User: My target is an aminoglycoside-2''-adenylyltransferase from Zooshikellaceae, and I have a 65-residue minibinder. How does it sit?

Target: MNSIELLTVVHQYLLAKGIDNWVFGGWAEELYQLREPGWHSDIDLLVRDHCFTYVDNLLESDGTLVDIPEKRFSHKRAFEYHSIRVELFLVDPVTLTTNFFADCHLFKWPVDTFHNTLKFPGLGICSKTALQAYREVHKKIVAKRKLQLMEFENESN

Starting binder: MARNLTPRERRRYRRIIRKFARRLLEAARNGASDDEFNDGFNRFVRQVVAEGVSDDVIFERLGIL

A model of the two together, with the target as the first chain:
């Protein structure tokens, strides 16, 4: 069951493996009281690094982390830990960017992403500003992509 | 940079792209979340490239994005 206790275990496990991480996505929204407490299908974490080389080596060597290769992208890794899906999002530590979307979009994270964070025992959590910026850009990208595919489908040939 | 496509290449590439694009649009109509859709879109690009259509052809020559 994906709970605050399991979230804390995952966060701390990755820290112990040398992966600094910040809670993001639905759990961060709940912890900031931006959504009602509820069920979470996965755990989303930001990782501040230039690349996933270290994470990839860990996924190959640590049998408790069951890789989900279908979700492997330049900006994302996914695995199961204790039957819960965990997704890591790569944030470049110098530029504060993530290359979402097959090189179509370079997302710039707010400067306070890792600084103006919620204080919660046992967790590192991204800033509220980062959550809001991501949500707005993500909605726009999804809408654009849906429109482009619909236009492609409606063309002759 | 992508070269100009022959008419046969263009038809083949559009057929490949259309196959995967329809799957994504169906998923969106059936209630896929925005995260699920974007993961699927990134997979779609990867699948199309694996079928031999380069990403610059996807974006520049065939009018997607």

Reply: The binder's first helix lies against the target's Leu149, Phe152 and Glu153. Its second runs from Val142 and Arg145 across to Phe73, Phe101 and Ala102, and its third reaches Cys104. Below, residues numbered up to 65 are the binder's, and higher ones are the target's. All structures and outcomes here are computer predictions, with nothing measured in a lab.

User: The first mutant has isoleucine in place of Leu24 and tryptophan in place of Phe44. Both old residues rest on Leu149. Is complex formation favoured or disfavoured?

Reply: Neither; predicted formation is unaffected, so the starting design remains the parent sequence. Ile24 only grazes Leu149 and Trp44 finds no lasting partner, suggesting these contacts are dispensable.

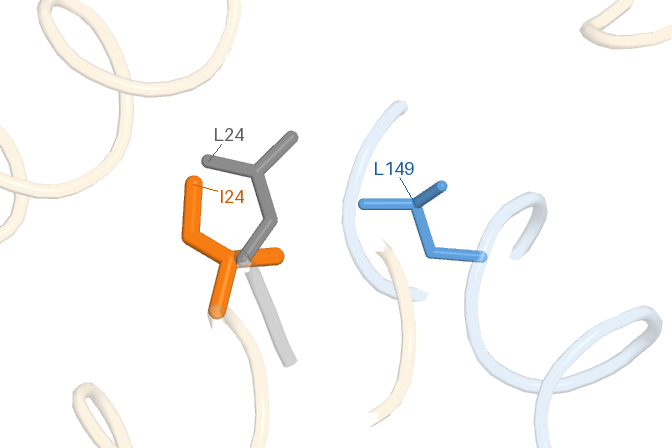
Isoleucine in place of Leu24 near Leu149, with the old side chain gray, the new one orange and target residues blue. These views use one predicted model apiece and draw its polar contacts as dashes; the text goes by what most predictions agree on, which may be fewer bonds.

User: Take leucine in place of Ala21, which grazes Leu149 and Glu153, and valine in place of Ile64, which touches Phe152. True or false: mutant and parent bind about equally?

Reply: False; the mutant is predicted to bind far worse. Leu21 reaches Leu149 and Phe152, but Arg18 and Arg22 lose packing, and Val64 leaves Phe152. Bulk at 21 may crowd the helices.

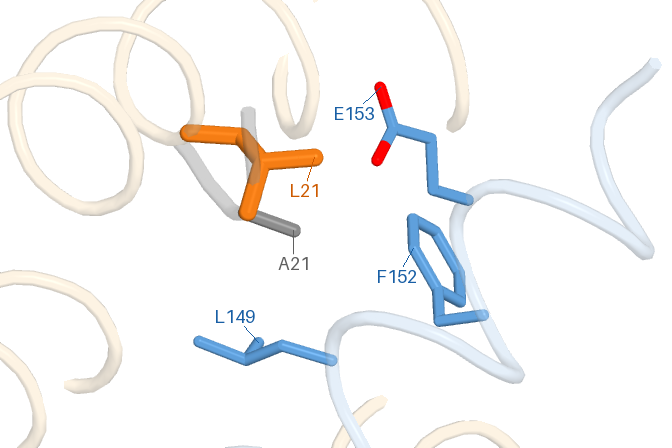
Leucine in place of Ala21, beside Leu149, Phe152 and Glu153.

User: What would you expect from leucine in place of Ile17, which touches Phe152, with alanine in place of Asn42? That asparagine contacts Phe73 and Phe101 and hydrogen-bonds to Arg145 and Ala102's backbone.

Reply: Weaker predicted binding. Leu17 still meets Phe152, while Ala42 keeps only Phe73. The lost hydrogen bonds are the likelier cause.

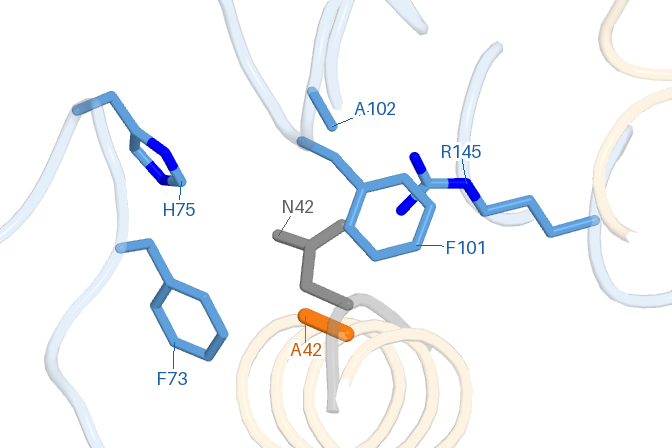
Alanine in place of Asn42, among Phe73, Phe101, Ala102 and Arg145.

User: Asp35 hydrogen-bonds to His138, and Asp39 forms salt bridges with Lys71 and Lys76. Is tyrosine in place of Asp35, with phenylalanine in place of Asp39, favourable or unfavourable?

Reply: Unfavourable, by prediction. The binder shifts, Tyr35 merely brushes His138, and Phe39 holds nothing. An uncharged ring cannot make those salt bridges, which may explain it.

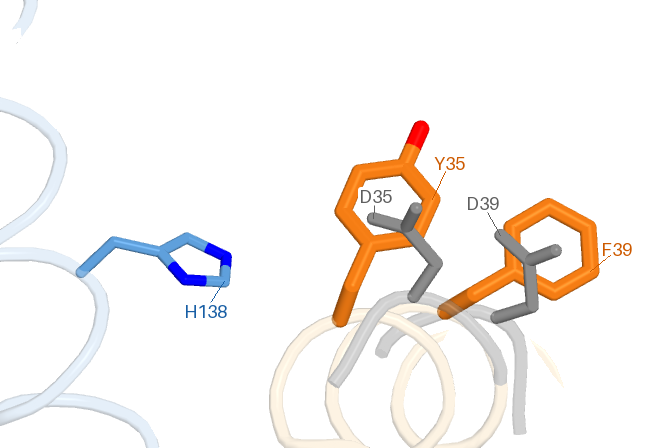
Tyrosine and phenylalanine in place of Asp35 and Asp39, with His138 drawn and the old binder overlaid on the new pose.

User: Arg14 touches Phe152 and pairs with Glu155, while Phe37 lies against Arg145, Lys146 and Leu149. Would methionine in place of Arg14 and tyrosine in place of Phe37 help engagement?

Reply: No, they should hinder it greatly. The model cannot place this binder reliably, so no contacts are available to explain why.

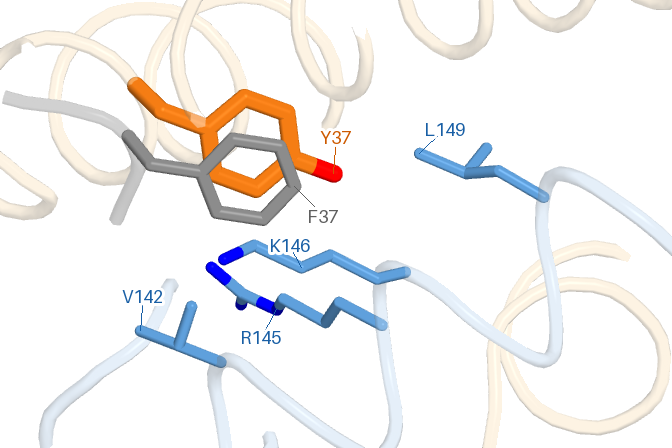
Tyrosine in place of Phe37, with Val142, Arg145, Lys146 and Leu149.

User: Is the complex favoured by methionine in place of that same Phe37, plus valine in place of Leu62, which skims Phe152?

Reply: Predicted formation is unaffected. Met37 rests on Val142 and Lys146, and Val62 settles against Phe152. A flexible nonpolar chain apparently can stand in for the ring.

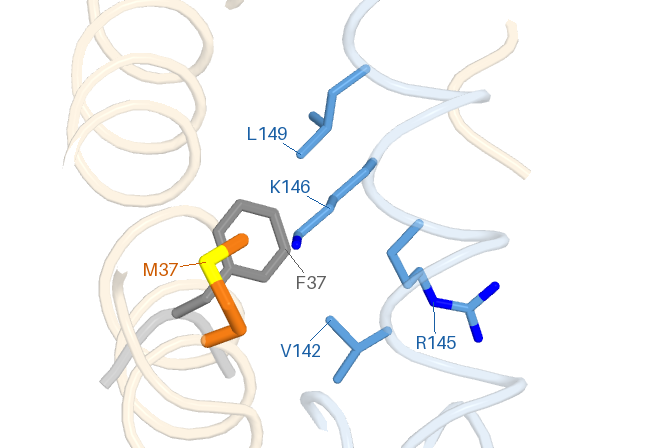
Methionine in place of Phe37, beside Val142, Arg145, Lys146 and Leu149.

User: Consider proline in place of Arg18, which lies on Phe152 and Glu153, and alanine in place of the lysine-pairing Asp39. Mutant and parent bind about equally: true or false?

Reply: Probably false; predicted binding looks worse, with some doubt. Pro18 hardly reaches the target and Ala39 loses the salt bridges. Proline may also strain the helix.

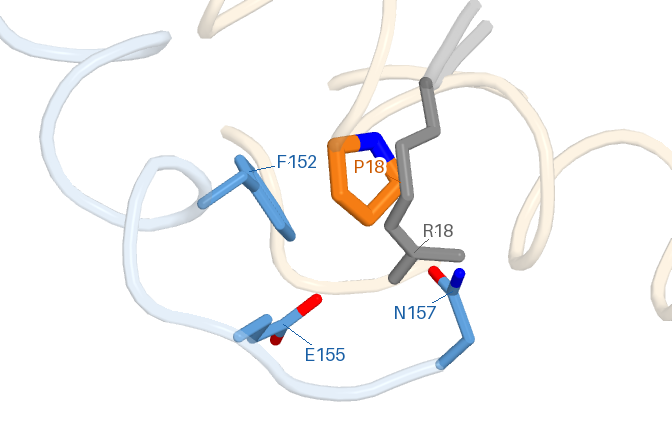
Proline in place of Arg18, near Phe152, Glu155 and Asn157, with the old binder overlaid on the new pose.

User: What should tyrosine in place of Ala21 and threonine in place of Leu65 do to binding? The alanine grazes Leu149 and Glu153, the leucine Cys104 and Gln148.

Reply: They are predicted to weaken it greatly. Tyr21 meets Leu149 and Phe152 and hydrogen-bonds to Glu153, yet Arg22 and Leu25 lose packing, and Thr65 makes no stable contact. Crowding at 21 is again plausible.

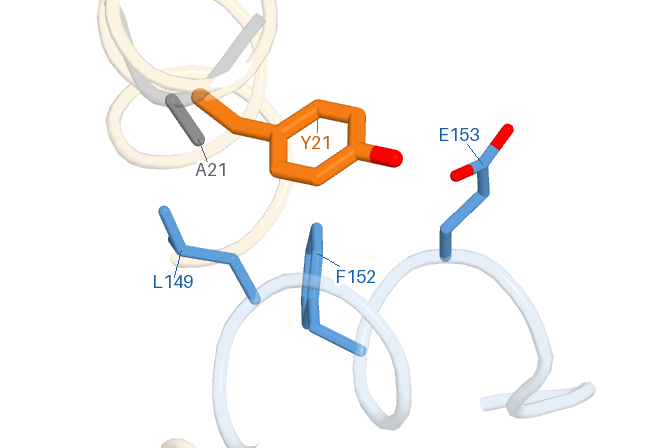
Tyrosine in place of Ala21, beside Leu149, Phe152 and Glu153.

User: Ile17 touches Phe152; Asn38 touches Phe101 and hydrogen-bonds to His138 and Arg145. Is valine in place of Ile17, with glutamate in place of Asn38, favourable or unfavourable?

Reply: Favourable in the prediction, so this becomes the parent sequence. Val17 keeps Phe152. Glu38 lies against Phe100, Phe101 and His138 and hydrogen-bonds to His75 and Phe101's backbone. Its longer reach may explain the gain, though neither change is tested alone.

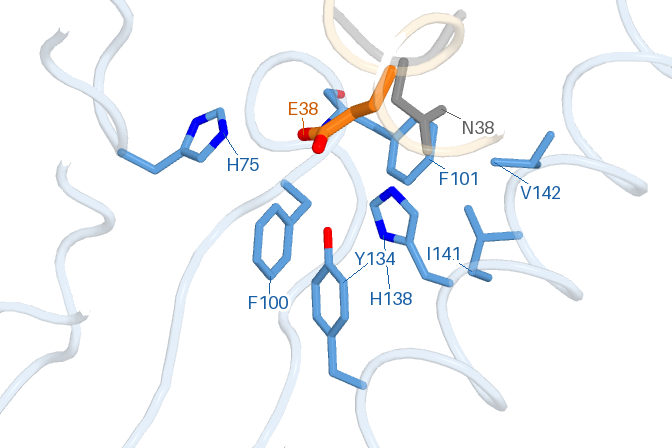
Glutamate in place of Asn38, among His75, Phe100, Phe101 and His138.

User: Would valine in place of Ala28 and histidine in place of Asn42 help engagement? Ala28 skims Lys146, and Asn42 now contacts Phe73 and Ala102's backbone.

Reply: No, they should hinder it. Val28 meets Lys146 and His42 adds contacts with His75 and Phe101, but Glu38 loses its backbone bond and Arg22 its salt bridge to Glu153. The larger residues may unsettle existing pairings.

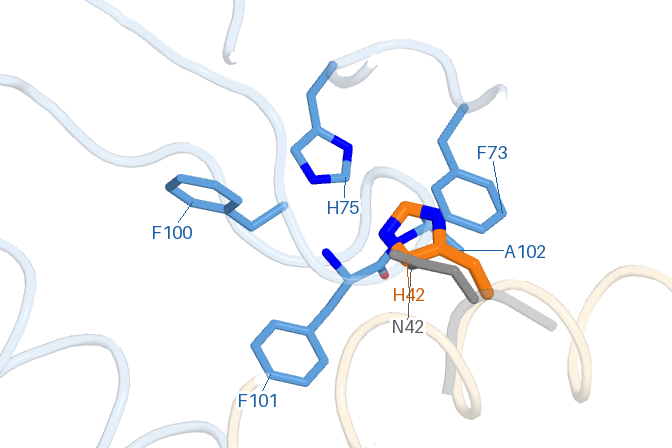
Histidine in place of Asn42, among Phe73, His75, Phe101 and Ala102.

User: Ala21 brushes Leu149, and Glu38 bonds to His75 and Phe101. Is the complex favoured by methionine in place of Ala21 and isoleucine in place of Glu38?

Reply: It is predicted to be strongly disfavoured. Ile38 touches Phe101, His138 and Val142 but cannot make those hydrogen bonds. Met21 reaches Leu149, Phe152 and Glu153 while Arg22 loses packing, as with the other large residues at 21. Both changes may contribute.

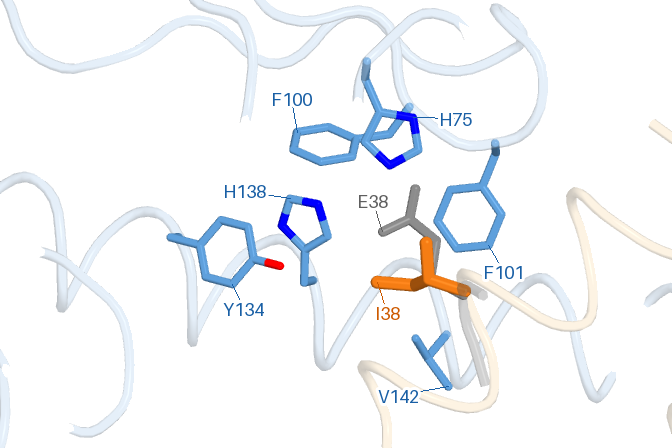
Isoleucine in place of Glu38, among His75, Phe101, His138 and Val142.

User: Arg14 holds Phe152 and Glu155, while Asp35 now bonds to Tyr134 and Arg135. True or false: with proline in place of Arg14 and glycine in place of Asp35, binding is about the same?

Reply: True, as predicted. Pro14 just skims Phe152, and Gly35 His138. Both old salt bridges seem expendable, perhaps because they are exposed to water.

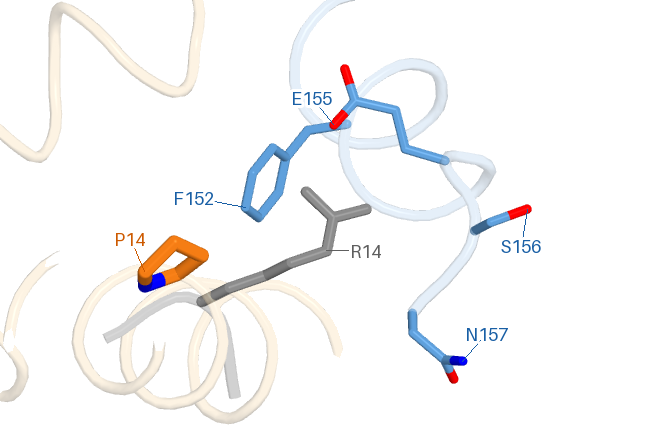
Proline in place of Arg14, near Phe152 and Glu155.

User: What would you expect from leucine in place of Ala28, which skims Lys146, and arginine in place of Ile64, now resting on Cys104 and Arg145?

Reply: Much weaker predicted binding. Leu28 meets Lys146, but Arg64 finds no partner and Arg14 loses its hold. A positive charge may be unwelcome near Arg145, and bulk at 28 may add to the cost.

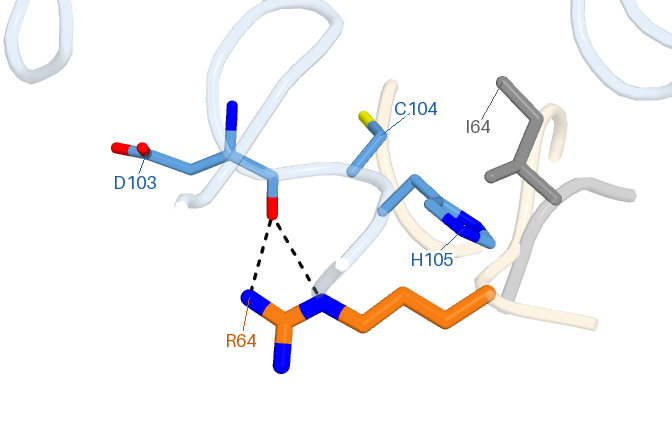
Arginine in place of Ile64, near Asp103, Cys104 and His105, with the old binder overlaid on the new pose.

User: Is serine in place of Arg14, with threonine in place of Val17, favourable or unfavourable? Both old residues touch Phe152, and Arg14 pairs with Glu155.

Reply: Neither; the prediction looks neutral. Ser14 hydrogen-bonds to Glu155, and Thr17 keeps Phe152, probably because it is shaped like valine.

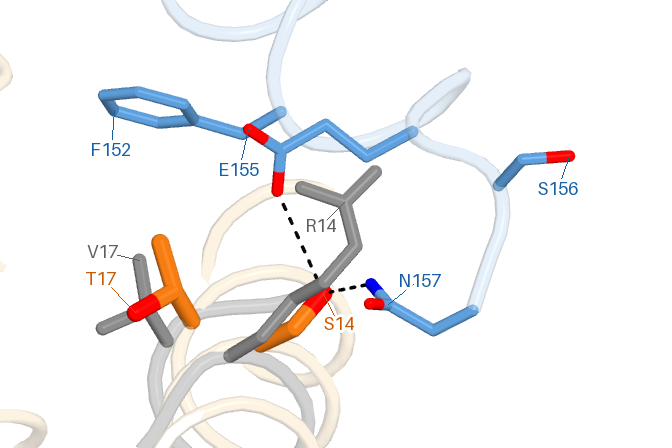
Serine and threonine in place of Arg14 and Val17, near Phe152 and Glu155.

User: Leu25 covers Leu149, Met150 and Glu153; Phe37 covers Val142, Arg145, Lys146 and Leu149. Would valine in place of Leu25 and glutamate in place of Phe37 help engagement?

Reply: No, they should hinder it greatly. Val25 reaches only Leu149. Glu37 keeps Val142 and pairs with Lys146, but that salt bridge apparently cannot repay the lost nonpolar packing.

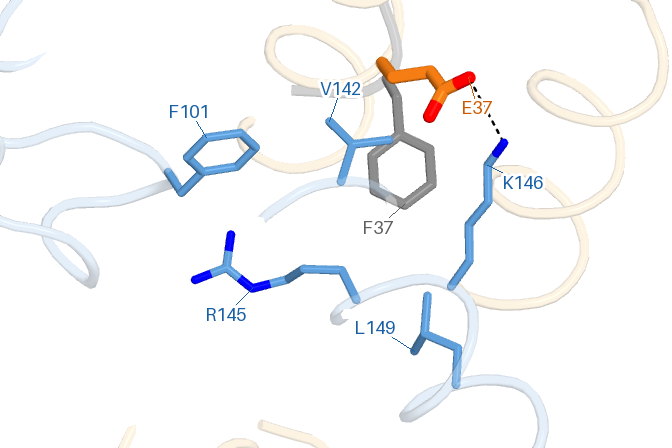
Glutamate in place of Phe37, beside Val142, Arg145, Lys146 and Leu149.

User: Arg46 touches Phe73 and bonds to the backbones of Glu70 and Arg72; Asp55 has no regular partner. Is the complex favoured by glutamine in place of Arg46 and lysine in place of Asp55?

Reply: Favoured, by prediction, and this becomes the parent sequence. Gln46 keeps Phe73, while Lys55 forms a salt bridge with Asp103 and bonds to Ala102's backbone. Complementing that acid is a likely reason, though Gln46 also removes positive charge near Arg72.

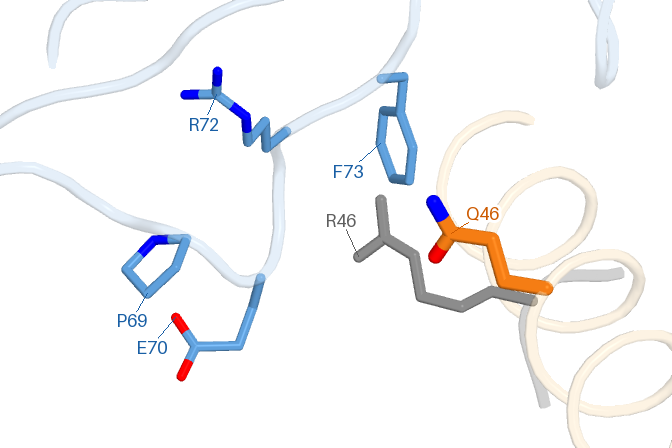
Glutamine in place of Arg46, near Glu70, Arg72 and Phe73.

User: Asp34 touches Val142, and Phe37 covers Val142, Arg145 and Lys146. True or false: leucine in place of Asp34 and glutamine in place of Phe37 leave binding about equal?

Reply: False; predicted binding is worse. Leu34 spreads over His138, Lys139 and Val142, but Gln37 keeps only Val142, and Glu38 loses a bond to His138. A polar residue probably suits position 37 poorly.

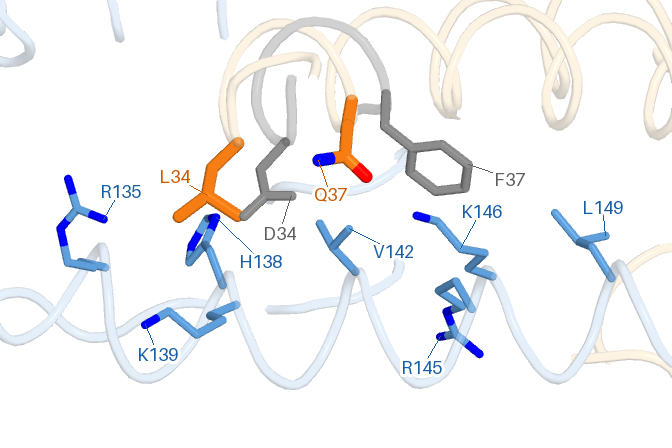
Leucine and glutamine in place of Asp34 and Phe37, along His138, Val142 and Lys146.

User: What should tyrosine in place of Phe37 and alanine in place of Asp39 do? Phe37 has those same partners, and Asp39 holds Lys71, Lys76 and Phe73.

Reply: Weaken predicted binding. Tyr37 keeps Val142 and Lys146 but loses Arg145, and Ala39 only grazes Phe73. The added hydroxyl, the missing salt bridges or both could be responsible.

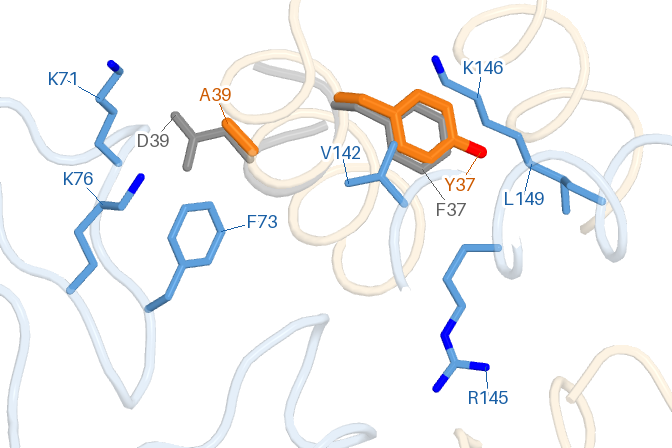
Tyrosine and alanine in place of Phe37 and Asp39, with Lys71, Lys76, Val142 and Arg145.

User: Arg14 touches Phe152 and pairs with Glu155, while Arg61 has no lasting partner. Is asparagine in place of Arg14, with methionine in place of Arg61, favourable or unfavourable?

Reply: Favourable in the prediction, making this the parent sequence. Asn14 keeps Phe152 without the salt bridge, and Met61 joins it on that ring. Since other changes at 14 can be neutral, the added nonpolar cover is the likelier cause.

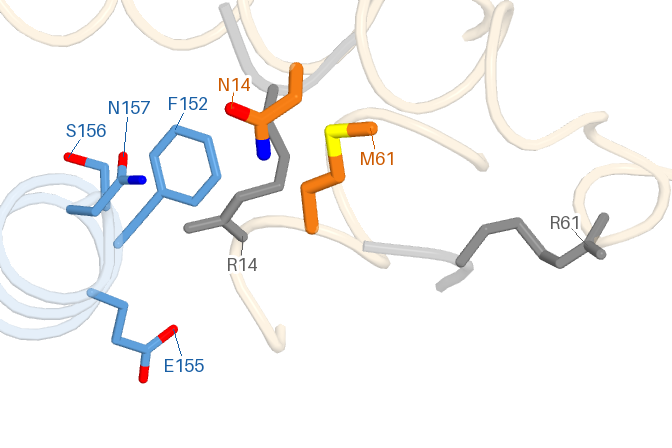
Asparagine and methionine in place of Arg14 and Arg61, near Phe152 and Glu155.

User: Which design is best overall, and what does this target want?

Reply: That last mutant, carrying Asn14, Val17, Glu38, Gln46, Lys55 and Met61. Its modelled interface is confident, and it is predicted to bind far better than the start.

Final binder: MARNLTPRERRRYNRIVRKFARRLLEAARNGASDDEFEDGFNRFVQQVVAEGVSKDVIFEMLGIL

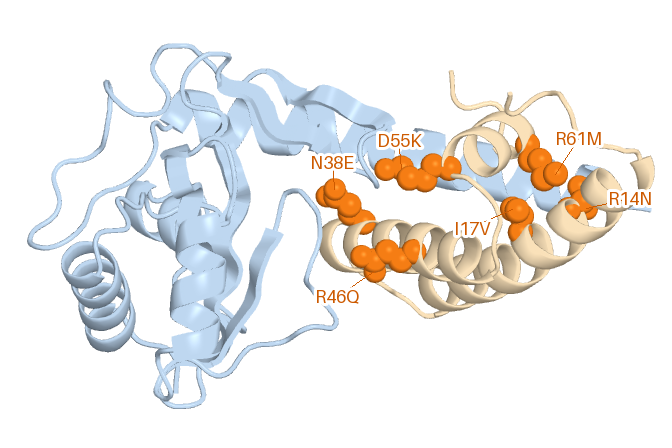
The final complex, with the target pale blue, the binder pale orange and side chains that differ from the start as orange spheres.

Because changes come in pairs, advice on single positions is inference. The predictions favour nonpolar cover along the target's Val142, Leu149 and Phe152: phenylalanine or methionine at binder position 37, leucine at 25, and methionine at 61, with Ile64 against Cys104 and Arg145.

Around the target's loops, they favour well-placed polar groups: glutamate at 38 by Phe101 and His138, aspartate at 39 for Lys71 and Lys76, asparagine at 42 for Ala102's backbone, and lysine at 55 for Asp103, alongside glutamine at 46. Positions 14, 17, 24, 35 and 44 tolerate some variation.

They argue against enlarging Ala21 or Ala28, putting polar groups at 37, removing the charge at 39, or shortening or charging Ile64. Extra contacts are a poor guide when they displace existing ones.